Substitutions in a minibinder against a Bet v I/Major latex protein domain

The target is a Bet v I/Major latex protein domain-containing protein from asterids.

Target sequence: MGAITVTEEFTSPISALRLFKALILDADNLIPKIAPQAIKNVEKIEGDGGPGTIKQMNFAEGSEFKYVKHRIDALDKENMSYSYTLIEGDALMNILESISYEIKIESTPEGGTKGKNTSTYNTKPGVEIKEEDIKAGKEKAAGVFKAVEAYLLANPDAYVN

Starting binder, 72 residues: MKEEFLKALEEAEKMSHEEAFIYLSKVFKDYYLKAKGEGRKKVYEAFKEAMKEVPPGQYEVGLDTLLEFYYN

Modelled complex:
Amino acid sequence: MGAITVTEEFTSPISALRLFKALILDADNLIPKIAPQAIKNVEKIEGDGGPGTIKQMNFAEGSEFKYVKHRIDALDKENMSYSYTLIEGDALMNILESISYEIKIESTPEGGTKGKNTSTYNTKPGVEIKEEDIKAGKEKAAGVFKAVEAYLLANPDAYVN
Amino acid sequence: MKEEFLKALEEAEKMSHEEAFIYLSKVFKDYYLKAKGEGRKKVYEAFKEAMKEVPPGQYEVGLDTLLEFYYN
């Protein structure tokens, strides 16, 4: 069994509070709205929204994948950090046991955000993950981030409180 | 394809700013992701030209952010 960890830093002109609310706290409602061609909806399978909560993301009709399930591992609103693990679904490609994510953001002096996204790919025994699979995942995550950022720029009154 | 983008921009003028942004984002993504190689540059350029002719106003910065992300 192996693990590959990738860490990426990012910045945004959006304030940390707006970004945390949109990208983390309200993502289940926002992402299907702004990317309905990719994400149909997100269902809460069990839990109260805190650590241990299981959610199912259902992909849009015609997508290569049908769904994924993830578990919330940690949510710290005060320090603006969030951890979750993809535990089931087509995105694991039968070669991964799980994919774990950790996101932490903080305000910049200019009023924007800087942050770090850490991904850990836990492979099944004897399986080696390919570089192109890691690249594809990074591109999808970057696409979601950019969609949320673009929405917040286009809608300056969204998530301001 | 520029003509389709112009029609979409005109249709978006009938929507709220939020709905217009979501709609136009999808229109751009649908064309861009289907295109390959130099075709993607043509999609980007056609959409930018259409926005010059039918300016989006408030949500233009959001559309520009998406266009620059996908093109670069």

All structures and binding changes described here come from a computational assessment of predicted interfaces, not from measurement.

The first candidate carries H17→N/K26→S, both in the binder's second helix. H17 only grazes target N155, and K26 has no lasting contact. The pair is predicted to strengthen binding and is carried forward. N17 hydrogen bonds to target N155 and the backbone of A154, which loses its bond to binder Q58, while binder S26 and D30 bond to target Q37. The small polar side chains probably suit these polar partners, though neither substitution can be credited alone.

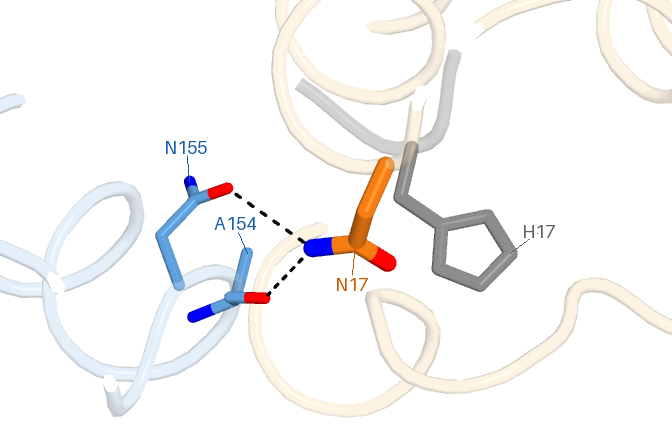
H17→N beside target A154 and N155, with the old side chain in gray, the new one in orange and target residues in blue. The close-ups each come from a single predicted structure, whose polar contacts are dashed; some don't hold up in repeat predictions, and the text doesn't count them.

The next candidate adds F21→R/T65→E. F21, in the second helix, lies against target A150, Y151 and A154, and T65, in the fourth, against A150 and L153. The substitutions push predicted binding sharply downward and are discarded. No reliable binding arrangement emerges, plausibly because charged groups are costly to bury against this largely nonpolar surface.

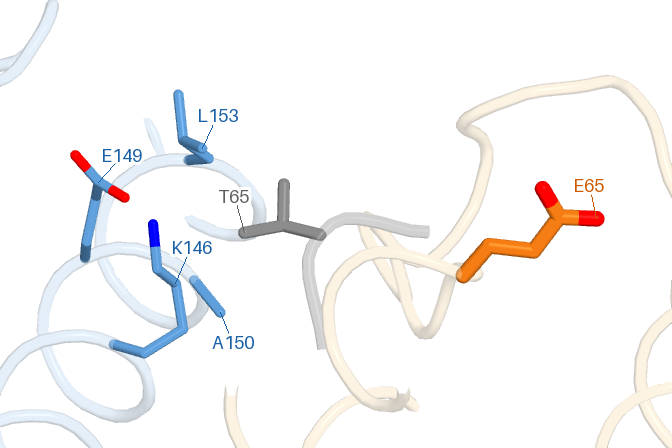
T65→E laid onto the earlier pose, with target K146, E149, A150 and L153.

F21→Y/I22→L alters the same phenylalanine and its neighbour, which rests on target K33 and I34. The outcome is a more stable modelled complex, and this candidate becomes the best design so far. Y21 keeps the contacts of phenylalanine, while L22 also reaches target Y151, perhaps because its branch lies farther from the backbone. The bonds from binder S26 and D30 to target Q37 disappear, so they seem dispensable.

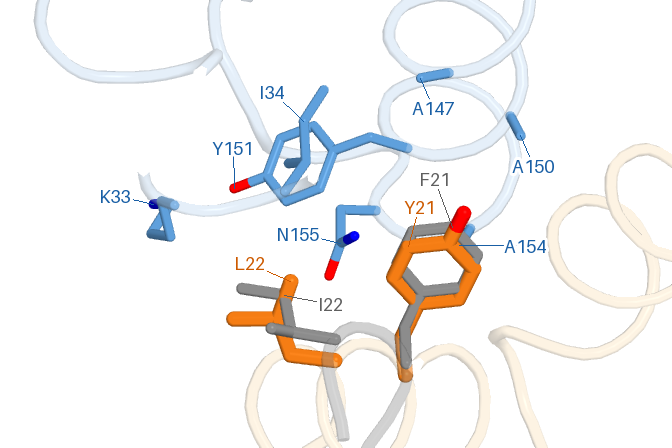
F21→Y/I22→L with target K33, I34, A147, A150, Y151, A154 and N155.

In the binder's fourth helix, L66→F/F69→E replaces a leucine touching target A150 and a ring lying over G143 and K146. Predicted binding weakens greatly, and neither substitution is kept. The binder finds no dependable placement. Glycine leaves a flat stretch of target helix that a ring can probably cover better than a carboxylate, and the larger F66 may also crowd the interface.

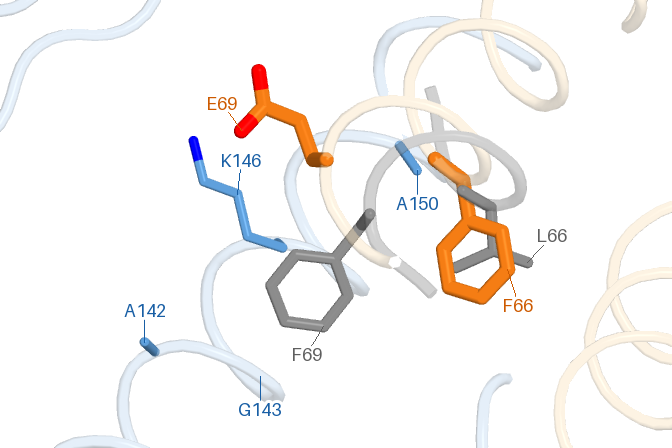
L66→F/F69→E with target A142, G143, K146 and A150.

Y59→L/F69→E pairs that glutamate with the replacement of a fourth-helix tyrosine resting on target A154. Computed binding moves downward, so the best design so far stands. L59 still meets A154, but E69 touches only target K146, leaving G143 uncovered. Binder L66 loses target A150, E18 trades packing on target N155 for a backbone hydrogen bond, and Y70 bonds to target Q37. These new polar contacts apparently do not repay the lost packing.

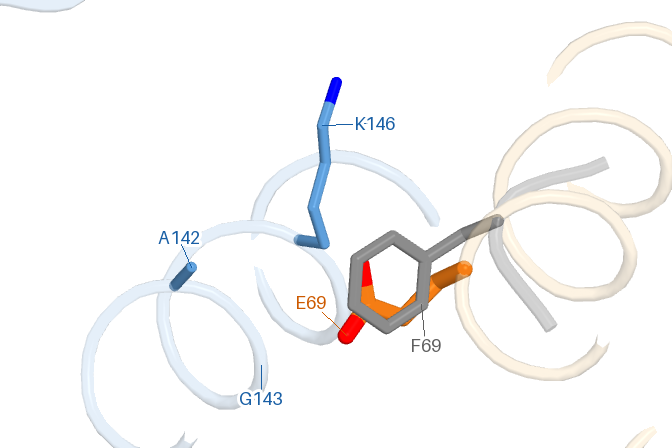
F69→E with target A142, G143 and K146.

N17→K/Y21→F changes the asparagine bonded to target A154 and N155 and restores the original ring against A150, Y151 and A154. The result is a much less stable predicted complex, and the pair is dropped. F21 makes the same contacts as tyrosine, whereas K17 merely brushes N155. The missing hydrogen bonds are the likelier cause, although the tyrosine hydroxyl is removed at the same time.

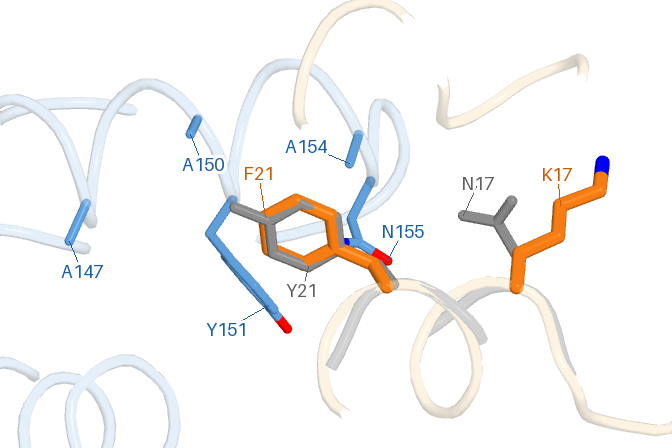
N17→K/Y21→F with target A147, A150, Y151, A154 and N155.

E18→Y/T65→D involves a second-helix glutamate that forms a salt bridge with target K33, hydrogen bonds to Y151 and packs against Y151 and N155. T65 sits on target A150 and L153. The pair is expected to weaken binding severely and is set aside. No convincing complex is modelled. Tyrosine cannot supply the charge that complements K33, and aspartate, like glutamate earlier, probably suits the nonpolar surroundings of position 65 poorly.

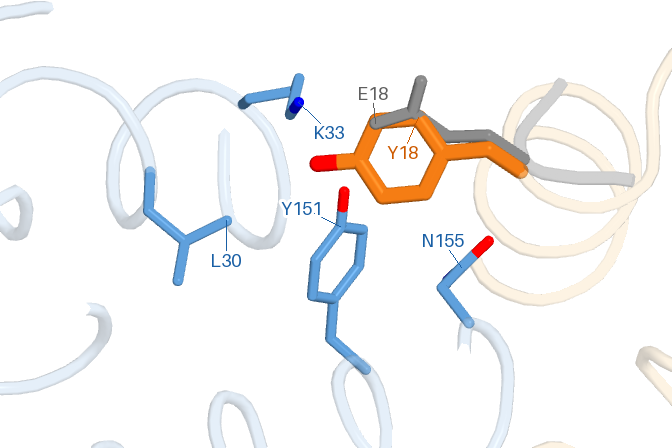
E18→Y laid onto the earlier pose, with target L30, K33, Y151 and N155.

L66→F/F69→W enlarges the binder side chains facing target A150 and the G143 and K146 patch. This drives predicted binding steeply down, and the candidate is not retained. W69 covers the same residues as phenylalanine, and binder E18 gains a backbone bond to target N155, but F66 scarcely reaches A150. Added bulk thus brings no added packing, which suggests a poorer fit against the target helix.

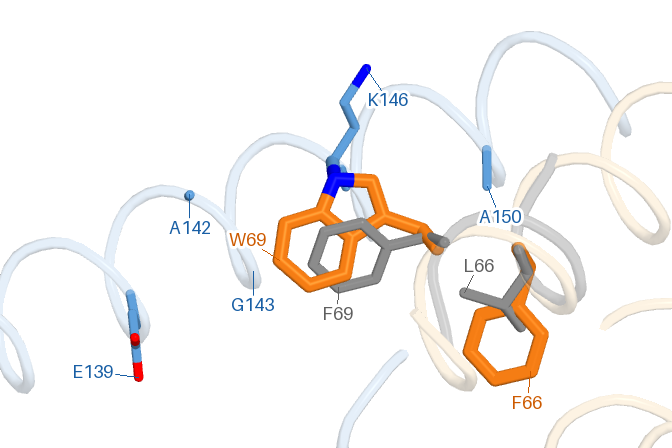
L66→F/F69→W with target E139, A142, G143, K146 and A150.

L22→M/Y59→F makes conservative changes to the leucine on target K33, I34 and Y151 and the tyrosine on A154. The modelled complex is strongly destabilized, and both are rejected. Each new residue keeps its predecessor's partners, and only the contact between binder Y21 and target A150 is lost. The contacts do not readily explain so large a decline.

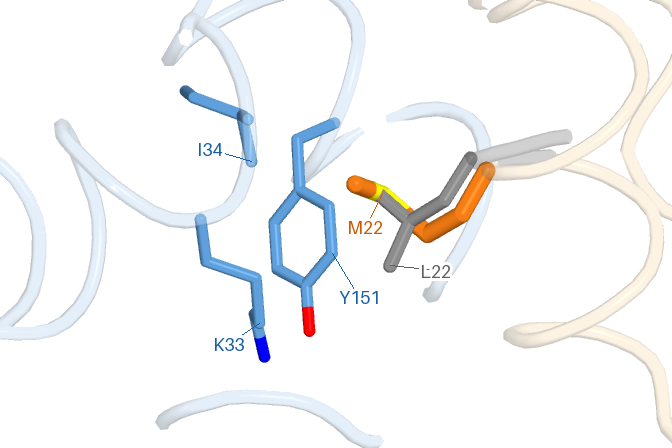
L22→M with target K33, I34 and Y151.

E18→Y/F69→Y replaces the salt bridge partner of target K33 and adds a hydroxyl to the ring over G143 and K146. Binding is predicted to be far weaker, leaving the best design so far in place. The candidate has no well-defined position on the target. Loss of the glutamate's charge is a reasonable explanation, so little can be concluded about Y69 itself.

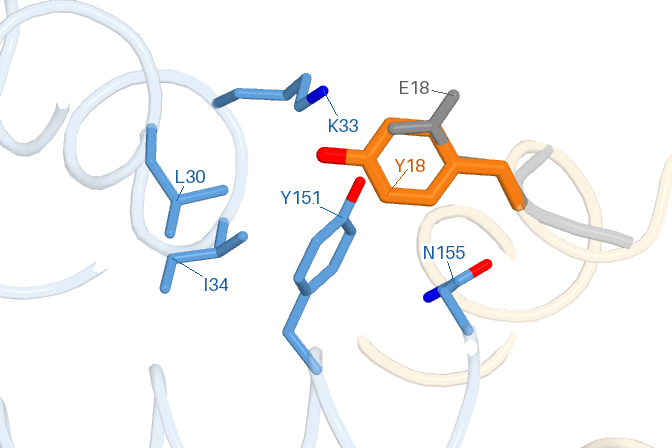
E18→Y laid onto the earlier pose, with target L30, K33, I34, Y151 and N155.

N17→A/L22→I removes the amide bonded to target A154 and N155 and exchanges the leucine on K33, I34 and Y151 for the original isoleucine. Together they send computed binding far lower and are abandoned. No trustworthy pose is found. Alanine has no side-chain hydrogen bonding capacity, and isoleucine did not reach Y151 before, so two neighbouring supports may be weakened at once.

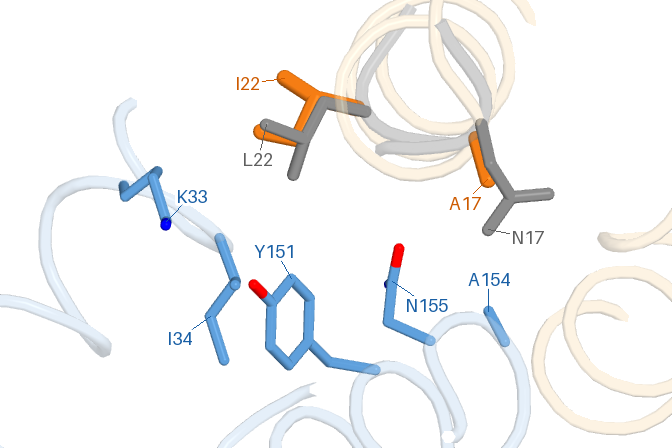
N17→A/L22→I laid onto the earlier pose, with target K33, I34, Y151, A154 and N155.

E18→K/K29→Y reverses the charge facing target K33 and replaces a second-helix lysine that hydrogen bonds to the backbone of target I34. The outcome is a large loss of predicted stability, and the pair goes no further. The binder shifts, with K18 making no persistent contact and Y29 settling on target A150. Binder L22 loses target K33, and Y59 loses A154. Repulsion between K18 and target K33 may contribute to the displacement.

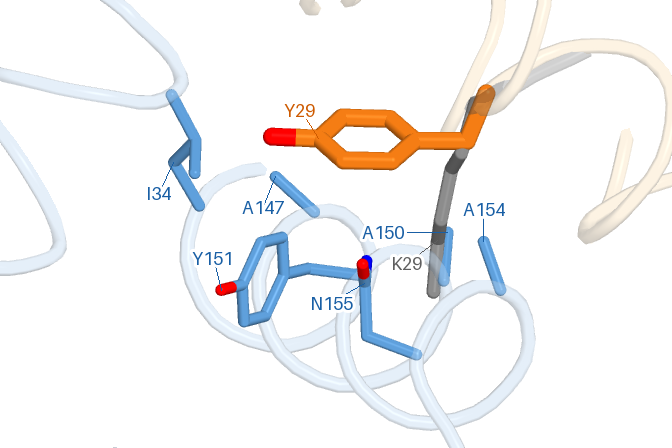
K29→Y with the old binder laid onto the new pose, showing target I34, A147, A150, Y151, A154 and N155.

E18→L/L66→F puts a hydrocarbon in place of the glutamate engaging target K33, Y151 and N155, and a ring in place of the leucine on A150. The pair greatly weakens modelled binding and is not adopted. The binder's placement becomes uncertain. Leucine can form neither the salt bridge nor the side-chain hydrogen bond, though F66, present in other poorly faring candidates, may share responsibility.

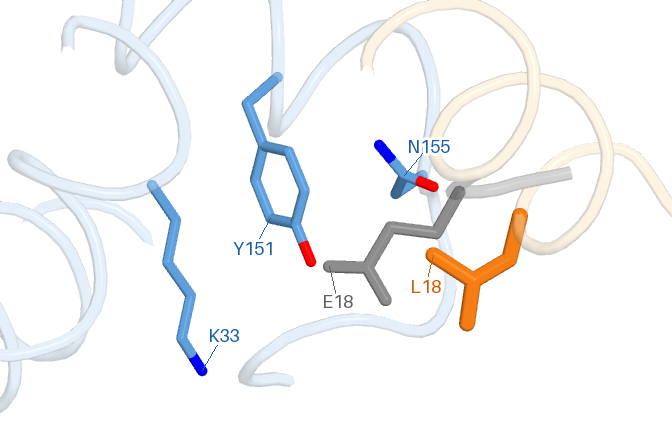
E18→L with target K33, Y151 and N155.

Q58→V/Y59→M alters a binder loop residue lying against target P156 and the adjacent tyrosine on A154. Expected binding falls steeply, and the best design so far is unchanged. The pose moves, neither new side chain holds a contact, and binder L66 leaves target A150. The original pair may help seat the fourth helix where the target's helix gives way to a loop.

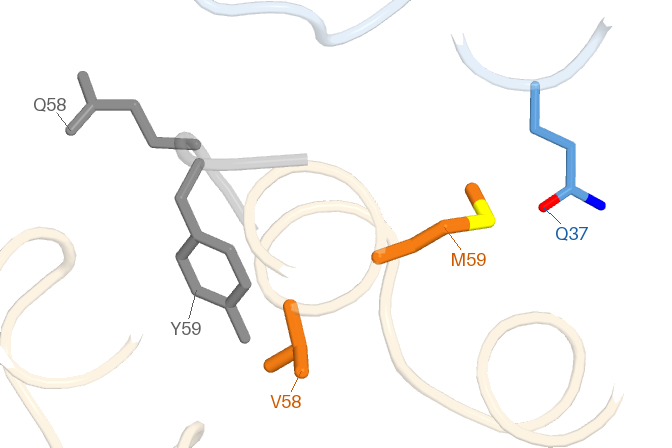
Q58→V/Y59→M with the old binder laid onto the new pose, showing target Q37.

Q58→L/Y59→T varies the same neighbours of target P156 and A154. The predicted complex is far less stable, so this candidate is also discarded. L58 keeps the proline contact, but T59 hardly touches A154, and binder E18 exchanges packing on target N155 for a backbone bond. Threonine is probably too short here, although size cannot be the whole story, since the candidate with F59 also fares badly.

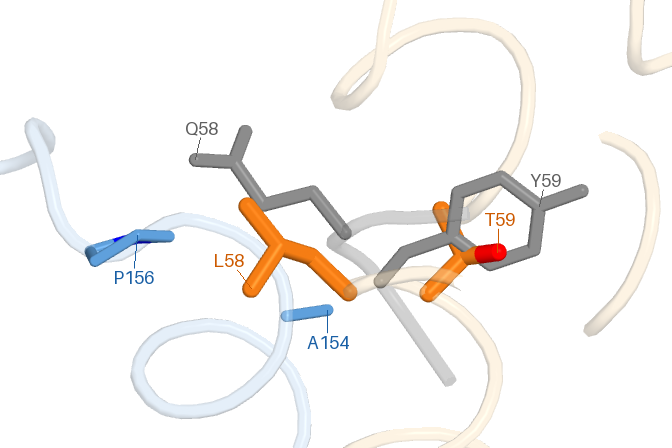
Q58→L/Y59→T with target A154 and P156.

E18→Y/F69→N changes the glutamate paired with target K33 and the ring covering G143 and K146. Predicted binding is much weaker, and neither substitution is carried forward. As with the earlier Y18 candidates, no credible pose results. The design presumably loses an electrostatic anchor in one helix and nonpolar cover in the other.

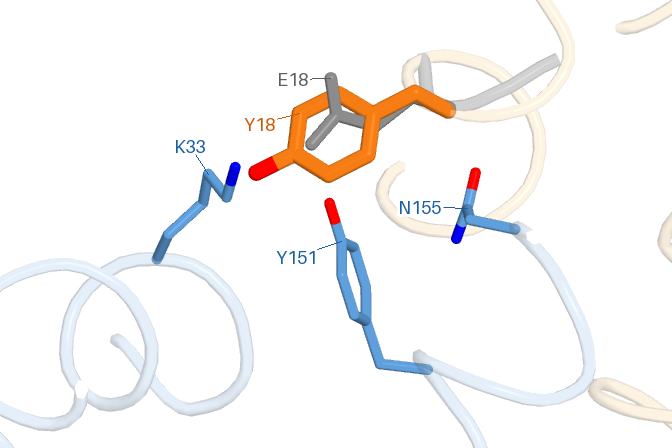
E18→Y laid onto the earlier pose, with target K33, Y151 and N155.

Q58→V/T65→W replaces the glutamine on target P156 and the small threonine on A150 and L153. This pushes computed binding sharply lower, and the pair is rejected. The model cannot place the binder with confidence. Tryptophan may be too large for the space between the helices, but the contribution of V58 cannot be separated.

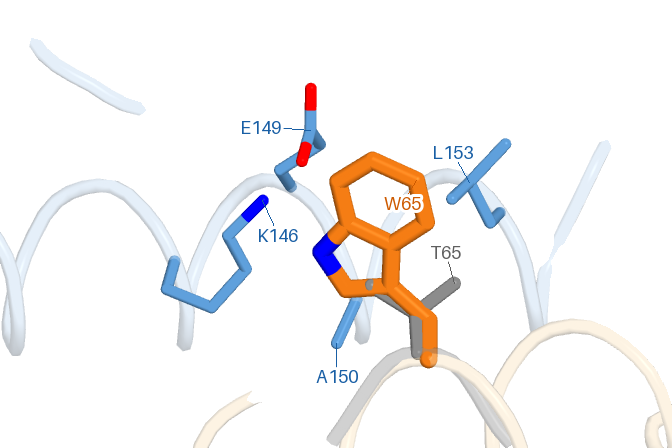
T65→W laid onto the earlier pose, with target K146, E149, A150 and L153.

The best design overall is the third candidate, carrying H17→N/F21→Y/I22→L/K26→S. It is predicted to bind far better than the starting design, with a confidently modelled interface.

Final sequence: MKEEFLKALEEAEKMSNEEAYLYLSSVFKDYYLKAKGEGRKKVYEAFKEAMKEVPPGQYEVGLDTLLEFYYN

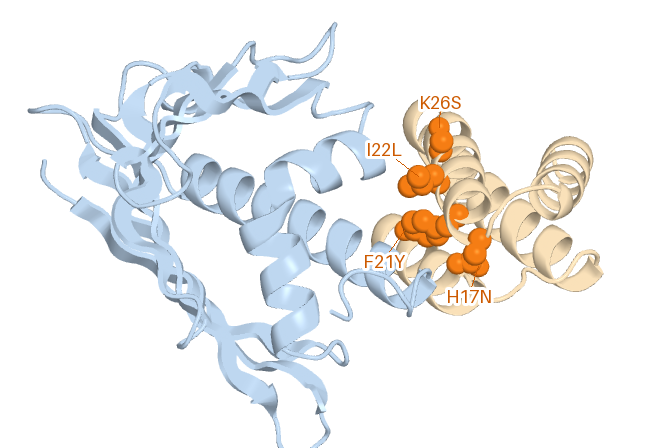
The final complex, with the target in pale blue, the binder in pale orange and side chains that differ from the start as orange spheres.

The predictions favor a binder that covers the target helix from G143 to A154 with closely fitted, uncharged side chains and adds polar anchors beside it. In the binder's second helix, they favor asparagine at 17 for target N155 and the A154 backbone, and glutamate at 18 for K33 and Y151. An aromatic ring at 21, tyrosine in the best design, covers target A150, Y151 and A154. Leucine at 22 spans K33, I34 and Y151, while binder K29 bonds to the I34 backbone.

In the loop and fourth helix, the preferred arrangement places binder Q58 on target P156, Y59 on A154, V61 on L153, the compact T65 and L66 around A150, and F69 over G143 and K146. The predictions argue against losing the amide at 17 or the negative charge at 18, placing charges at 21, 65 or 69, enlarging 65 or 66, and replacing Y59, even conservatively. Because every candidate changes two positions, these preferences remain inferences, best supported where different pairings give the same outcome.